User: How does this starting nanobody sit on its target, a bacterial RNA-binding protein?

Target sequence: MDKIKDIVNDVMGDWAVKREGAGPEAPSAWLKKVLTKKELAHIRFNYFKKGVLGVWVDSSSWLYAFNLKKPDLLEKLRKVAGGIQDIRFRIGVTK

Starting design: QVQLQESGGGLVQAGGSLRLSCAASGYTDSIYAMGWYRQAPGKEREFVAAIIMDGITMYADSVKGRFTISRDNAKNTVYLQMNSLKPEDTAVYYCAAGLAGPEYYMYWGQGTQVTVSS

Expert: It lies against a helical surface around target Y64 and L68. Numbering runs sequentially along each chain, without an antibody scheme. The binder's Y32 and I52 meet target Y64, while its A33, A50 and M106 meet L68. In the binder's framework, Y37 hydrogen-bonds to the backbone of target L68, and F47 rests on target K69 and D72. All structures and binding changes here are computed, not measured.

User: Binder Y32 in CDR1 rests on target Y64 and N67, and I52 in CDR2 on target Y64 and A65. Might the Y32F, I52L mutant be expected to bind more poorly?

Expert: Yes, much poorer binding is expected, and no reliable pose emerges. Losing a hydroxyl or moving a branch may upset the fit around target Y64, but the two effects can't be separated.

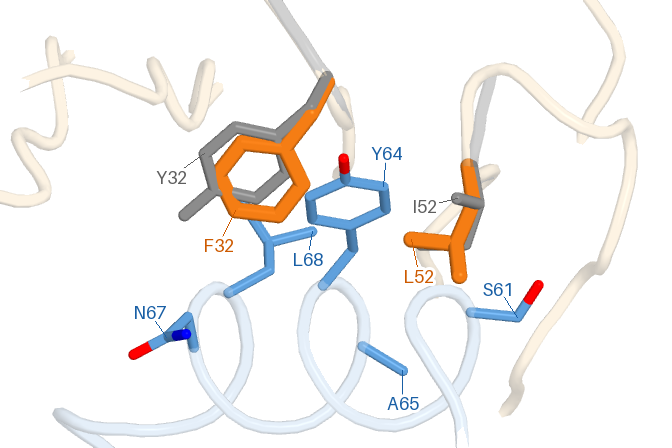
Y32F and I52L overlaid on the earlier pose near target Y64, A65 and N67, with old side chains gray, new ones orange and target residues blue. Dashes in these pictures mark polar contacts in a single prediction; only those that persist from model to model count as bonds in the text.

User: I'm tempted to drop I56T, in CDR2, where the isoleucine only grazes target S61. Would that mean missing a better binder?

Expert: No, drop it; predicted binding declines sharply, with no trustworthy pose. So faint a contact doesn't explain the loss.

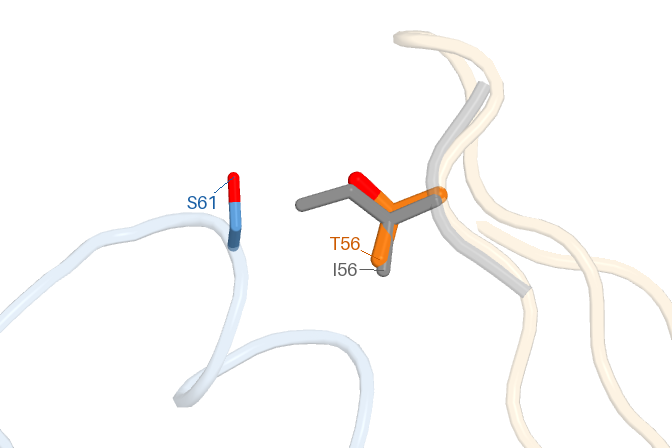
I56T overlaid on the earlier pose beside target S61.

User: Take Y32S, M34H, D54Q and Y104K. Y32 leans on target Y64 and N67, M34 brushes target L68, D54 hydrogen-bonds to target S61, and Y104 in CDR3 meets target N67. Gain, loss, or wash?

Expert: A large predicted loss, and the model can't place the mutant. Removing two aromatic rings while altering a hydrogen-bonding side chain may cost too much, though no single change can be blamed.

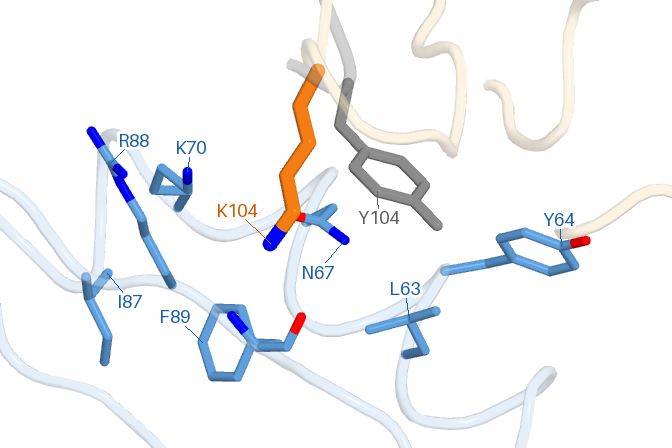
Y104K overlaid on the earlier pose near target L63, Y64, N67 and K70.

User: M106 in CDR3 sits against target L68 and P71. Might M106I be expected to bind more poorly?

Expert: No; it should bind better, and becomes the running best. Isoleucine touches the same target residues. Being shorter and less flexible, it probably fits this nonpolar patch with less freedom to lose on binding.

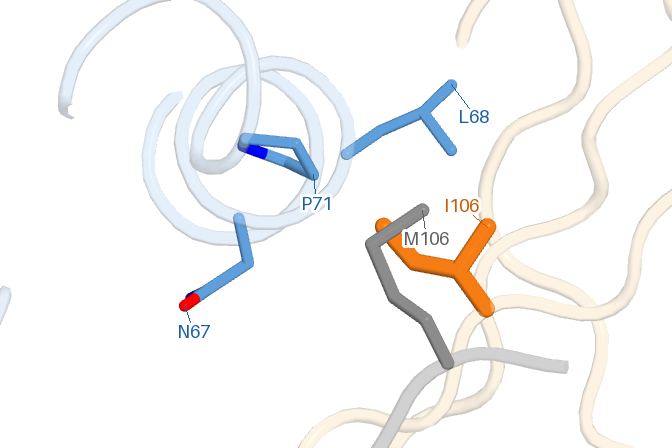
M106I with target N67, L68 and P71.

User: Y32 now lies on target Y64, and G98 in CDR3 skims target L68. Would skipping Y32I with G98A mean missing a better binder?

Expert: No, binding is predicted to fall far below the running best, without a dependable pose. Isoleucine may be a poor substitute for the flat ring, but the alanine's part is unknown.

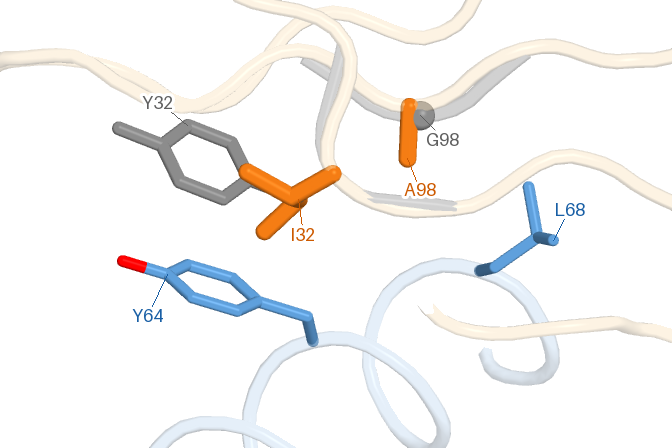
Y32I and G98A overlaid on the earlier pose near target Y64 and L68.

User: Quick check on Y32L, A96L, A97F and G98M. Y32 contacts target Y64, and the three small CDR3 residues hardly reach target L68. Gain, loss, or wash?

Expert: A heavy loss is predicted, with no clear placement. Enlarging three consecutive residues could crowd the interface or distort the base of the loop.

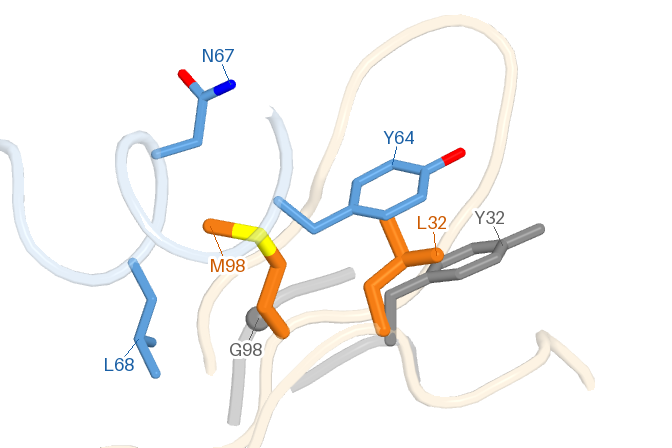
Y32L and G98M overlaid on the earlier pose near target Y64, N67 and L68.

User: M58 in CDR2 touches target E39, W62 and A65, and A100 in CDR3 touches target Y64. Might M58L with A100R bind more poorly?

Expert: No; this mutant should bind better, and both changes enter the running best. L58 keeps the methionine's partners, while R100 only grazes target Y64. Leucine may sit more snugly against target W62, but the contacts don't show which change helps.

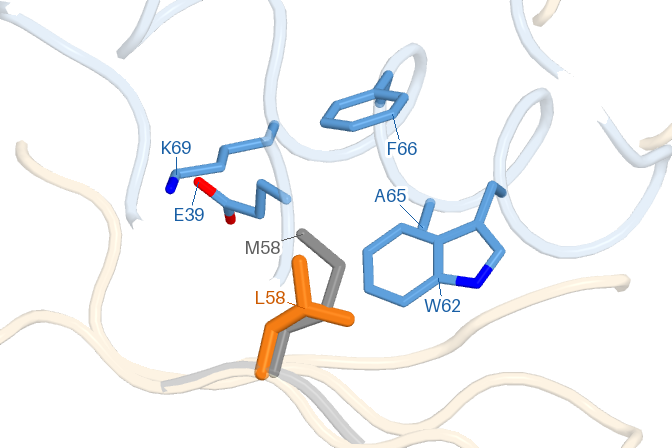
M58L with target E39, W62 and A65.

User: I'm inclined to drop A33V with E103P. A33 in CDR1 rests on target L68, and E103 in CDR3 has no lasting target contact. Would I miss a better binder?

Expert: No, predicted binding drops steeply and the pose is uncertain. Valine may lack room among its present neighbors, or proline may bend CDR3 unfavorably in this setting.

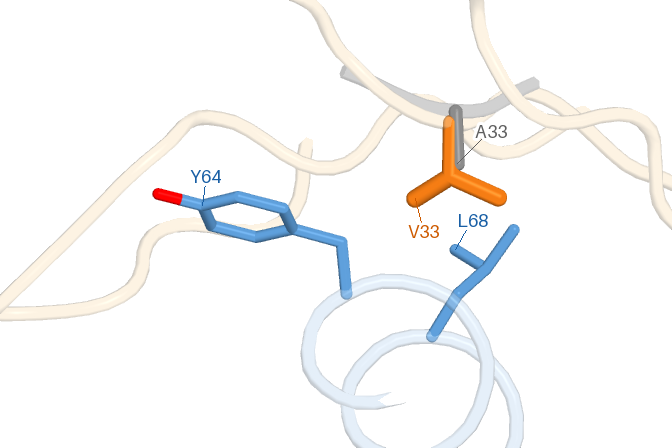
A33V overlaid on the earlier pose near target Y64 and L68.

User: G35 in CDR1 and A96 in CDR3 each make faint contact with target L68. G35R with A96L: gain, loss, or wash?

Expert: A large computed loss, with no convincing pose. Small residues here plausibly leave space for target L68. Both replacements add bulk, and arginine also brings charge to a nonpolar spot.

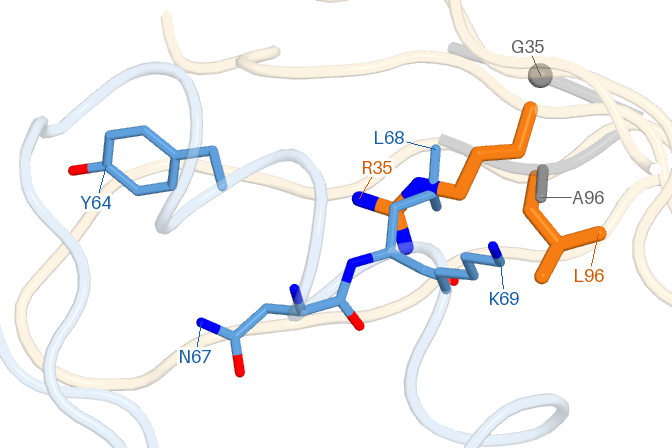
G35R and A96L overlaid on the earlier pose near target N67, L68 and K69.

User: Y32 meets target Y64. In CDR2, A50 brushes target L68, I56 now rests on target W62, and T57 makes a backbone hydrogen bond to target K38. Might Y32N, A50N, I56L and T57P together bind more poorly?

Expert: Yes, far poorer binding is expected. N32 and L56 keep their partners, and N50 touches target L68 and hydrogen-bonds to the backbone of target A65. However, P57 loses the bond to target K38, perhaps because proline has no backbone NH and constrains the chain. Binder L58 also leaves target E39, and binder Y104 leaves target Y64. The new hydrogen bond apparently cannot compensate.

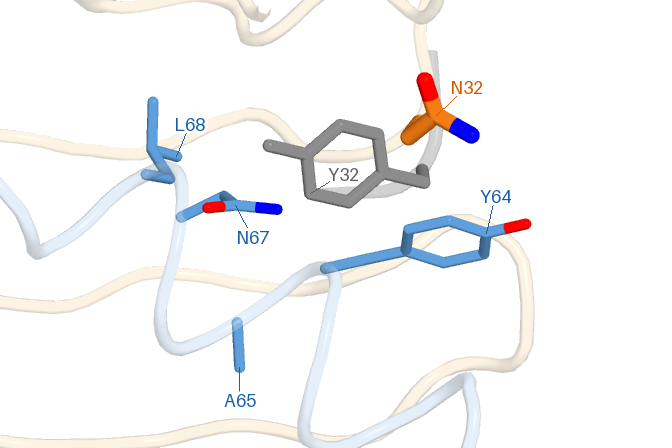
Y32N with target Y64, A65, N67 and L68.

User: G35 just reaches target L68. If I leave G35T off the panel, do I miss a better binder?

Expert: No, leave it off; predicted binding is much weaker, and no pose is reliable. This lone change suggests that position 35 has little room for a side chain or needs glycine's backbone flexibility, consistent with the mutant carrying G35R.

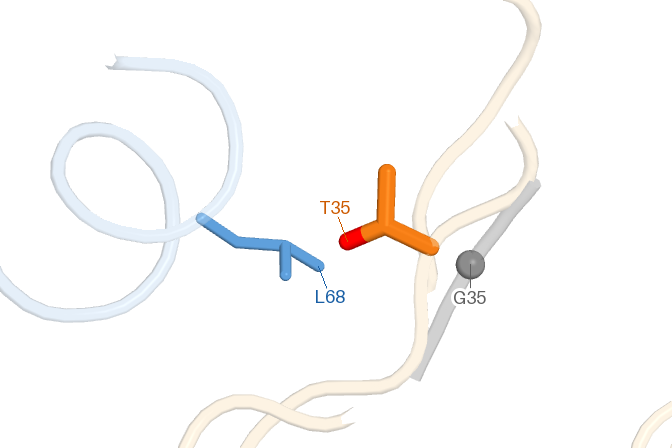
G35T overlaid on the earlier pose beside target L68.

User: A33 lies against target L68, and L58 against target E39, W62 and A65. Sanity check on A33E with L58V: gain, loss, or wash?

Expert: Loss, predicted to be severe, with the placement unresolved. Glutamate may bury a charge against the target's leucine, and valine may fall short of its tryptophan.

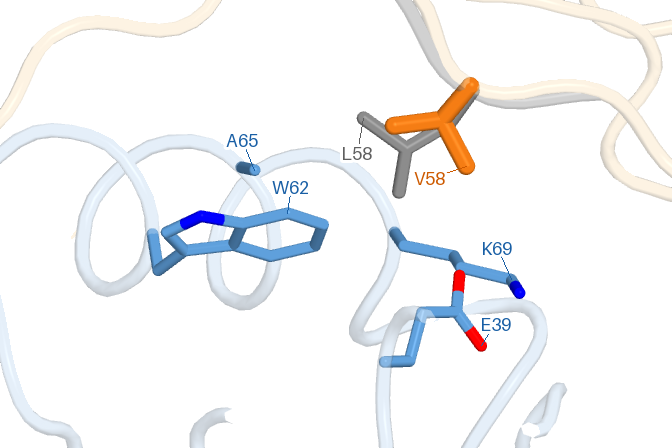
L58V overlaid on the earlier pose near target E39, W62 and A65.

User: Y32 and I56 rest on target Y64 and W62 respectively, while A50 and R100 skim target L68 and Y64. Might Y32P, A50M, I56Y and R100K together bind more poorly?

Expert: Yes, poorer binding is expected. P32 and K100 keep similar contacts, M50 reaches target A65, L68 and K69, and binder A33 gains target Y64. But Y56 hardly touches target W62, and binder L58 leaves target A65. The backbone hydrogen bonds from binder F47 to target D72 and binder T57 to target K38 also disappear. The added bulk may nudge the binder out of register.

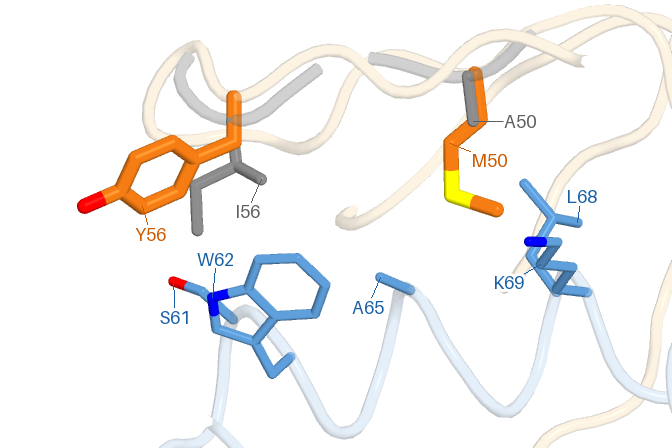
A50M and I56Y with target W62, A65, L68 and K69.

User: I'm tempted to drop D29S with G98V. D29 in CDR1 has no persistent target contact, and G98 only brushes target L68. Would that mean missing a better binder?

Expert: Yes, keep it; it is predicted to bind better, and both changes join the running best. V98 nestles against target Y64 and L68, while S29 stays clear. Binder Y32 gains target S60 and binder G101 makes a backbone hydrogen bond to target Y64, though binder L58 loses target A65. Valine probably fills a nonpolar gap, but its effect isn't isolated, and the earlier G98A and G98M also came with other changes.

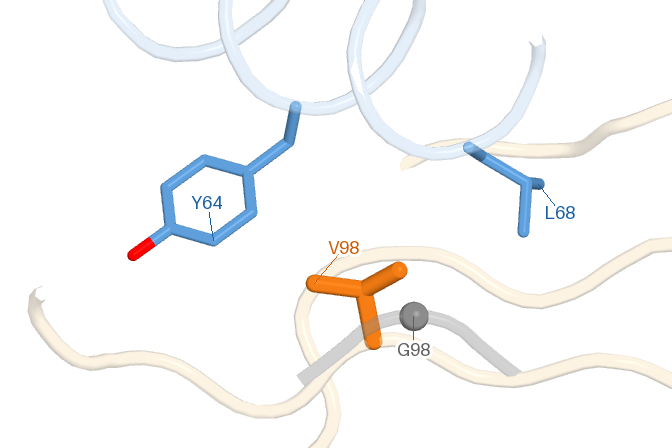
G98V with target Y64 and L68.

User: Consider A50G, L58A, L99K and I106P. A50 grazes target L68, L58 sits on target W62, L99 in CDR3 grazes target Y64, and I106 covers target L68 and P71. Gain, loss, or wash?

Expert: A large predicted loss, with no credible pose. The mutant likely gives up nonpolar packing on both sides of the site, and proline may also strain CDR3.

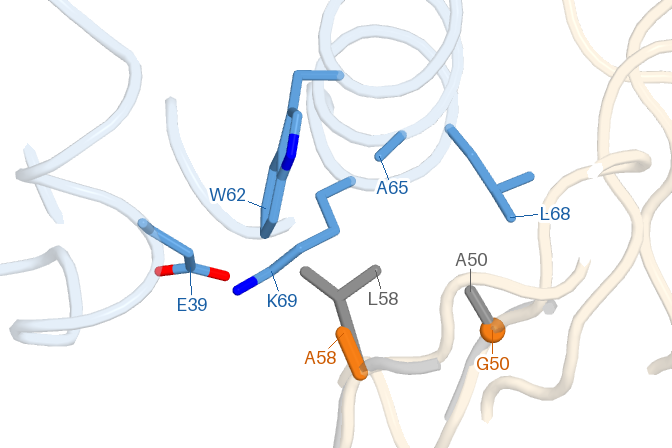
L58A and A50G overlaid on the earlier pose near target W62, A65 and L68.

User: Y32 contacts target S60 and Y64, and L58 contacts target W62. Might Y32I with L58V be expected to bind more poorly?

Expert: Yes, much more poorly, and the model finds no settled pose. Both new side chains branch close to the backbone and may fit badly here. Each appeared in an earlier weak mutant, but neither is tested alone.

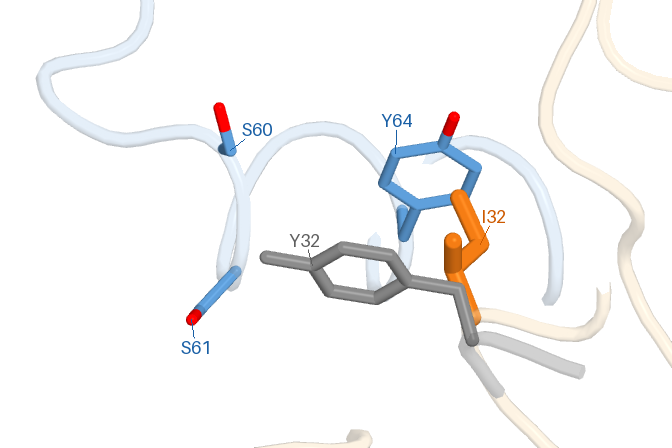
Y32I overlaid on the earlier pose near target S60, S61 and Y64.

User: Y32 touches target S60 and Y64, A33 now just skims target Y64 and L68, I52 meets target S61 and A65, and E103 has no regular partner. Would dropping the Y32G, A33V, I52M, E103P mutant mean missing a better binder?

Expert: Yes, keep it; binding is predicted to improve, making it the running best. G32 scarcely touches target Y64, but V33 presses against target Y64, A65 and L68, and M52 adds target W62. P103 stays off the target. Binder L58 gains target K38, V98 gains target N67, and R100 settles on target Y64. The hydrogen bonds from binder D54 to target S61 and binder G101 to target Y64 are lost.

A33V and E103P fared badly as a pair earlier, so context matters. Removing the ring at 32 may make room for valine, though I52M and the intervening changes could also contribute.

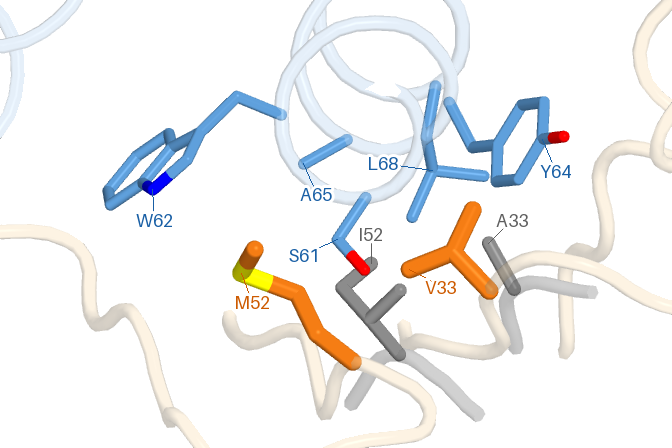
I52M and A33V with target S61, W62, Y64, A65 and L68.

User: Which design is best overall?

Expert: That last mutant, which is predicted to bind far better than the start and has a confidently modelled interface. It carries D29S, Y32G, A33V, I52M, M58L, G98V, A100R, E103P and M106I.

Final design: QVQLQESGGGLVQAGGSLRLSCAASGYTSSIGVMGWYRQAPGKEREFVAAIMMDGITLYADSVKGRFTISRDNAKNTVYLQMNSLKPEDTAVYYCAAVLRGPPYYIYWGQGTQVTVSS

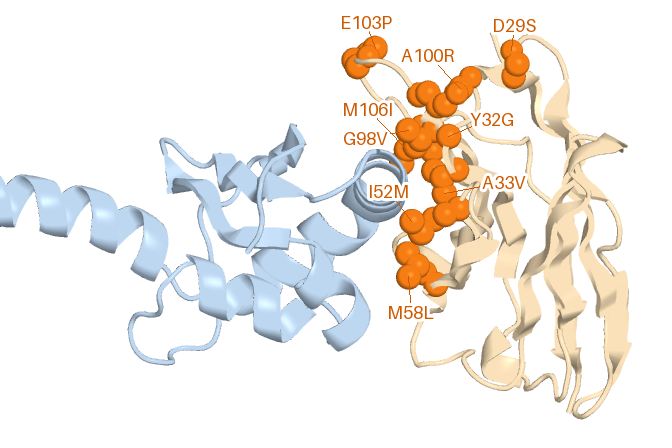
The whole final complex, with the target pale blue, the binder pale orange and side chains that differ from the start as orange spheres.

User: What does this target want from a binder?

Expert: The predictions favor close nonpolar packing around target Y64 and L68. Compact, branched side chains supply it: binder V33 and V98 touch both, and I106 spans target L68 and P71. Longer nonpolar residues, binder M52 and L58, cover target W62. Aromatic binder residues flank this core, with Y37 on target P71 and D72, F47 on K69 and D72, and Y104 on L63, Y64 and N67. Hydrogen bonds involving backbone atoms link binder Y37, F47, T57 and R100 to target L68, D72, K38 and Y64, respectively.

The predictions also favor keeping binder G35 and I56, where single changes are costly. Combined changes give weaker evidence against bulk at binder 50, 96 and 97, charge at 33, shorter side chains at 58, and proline at 57 or 106. V33 is favored only in the setting that includes G32 and M52, so those neighbors are best chosen together.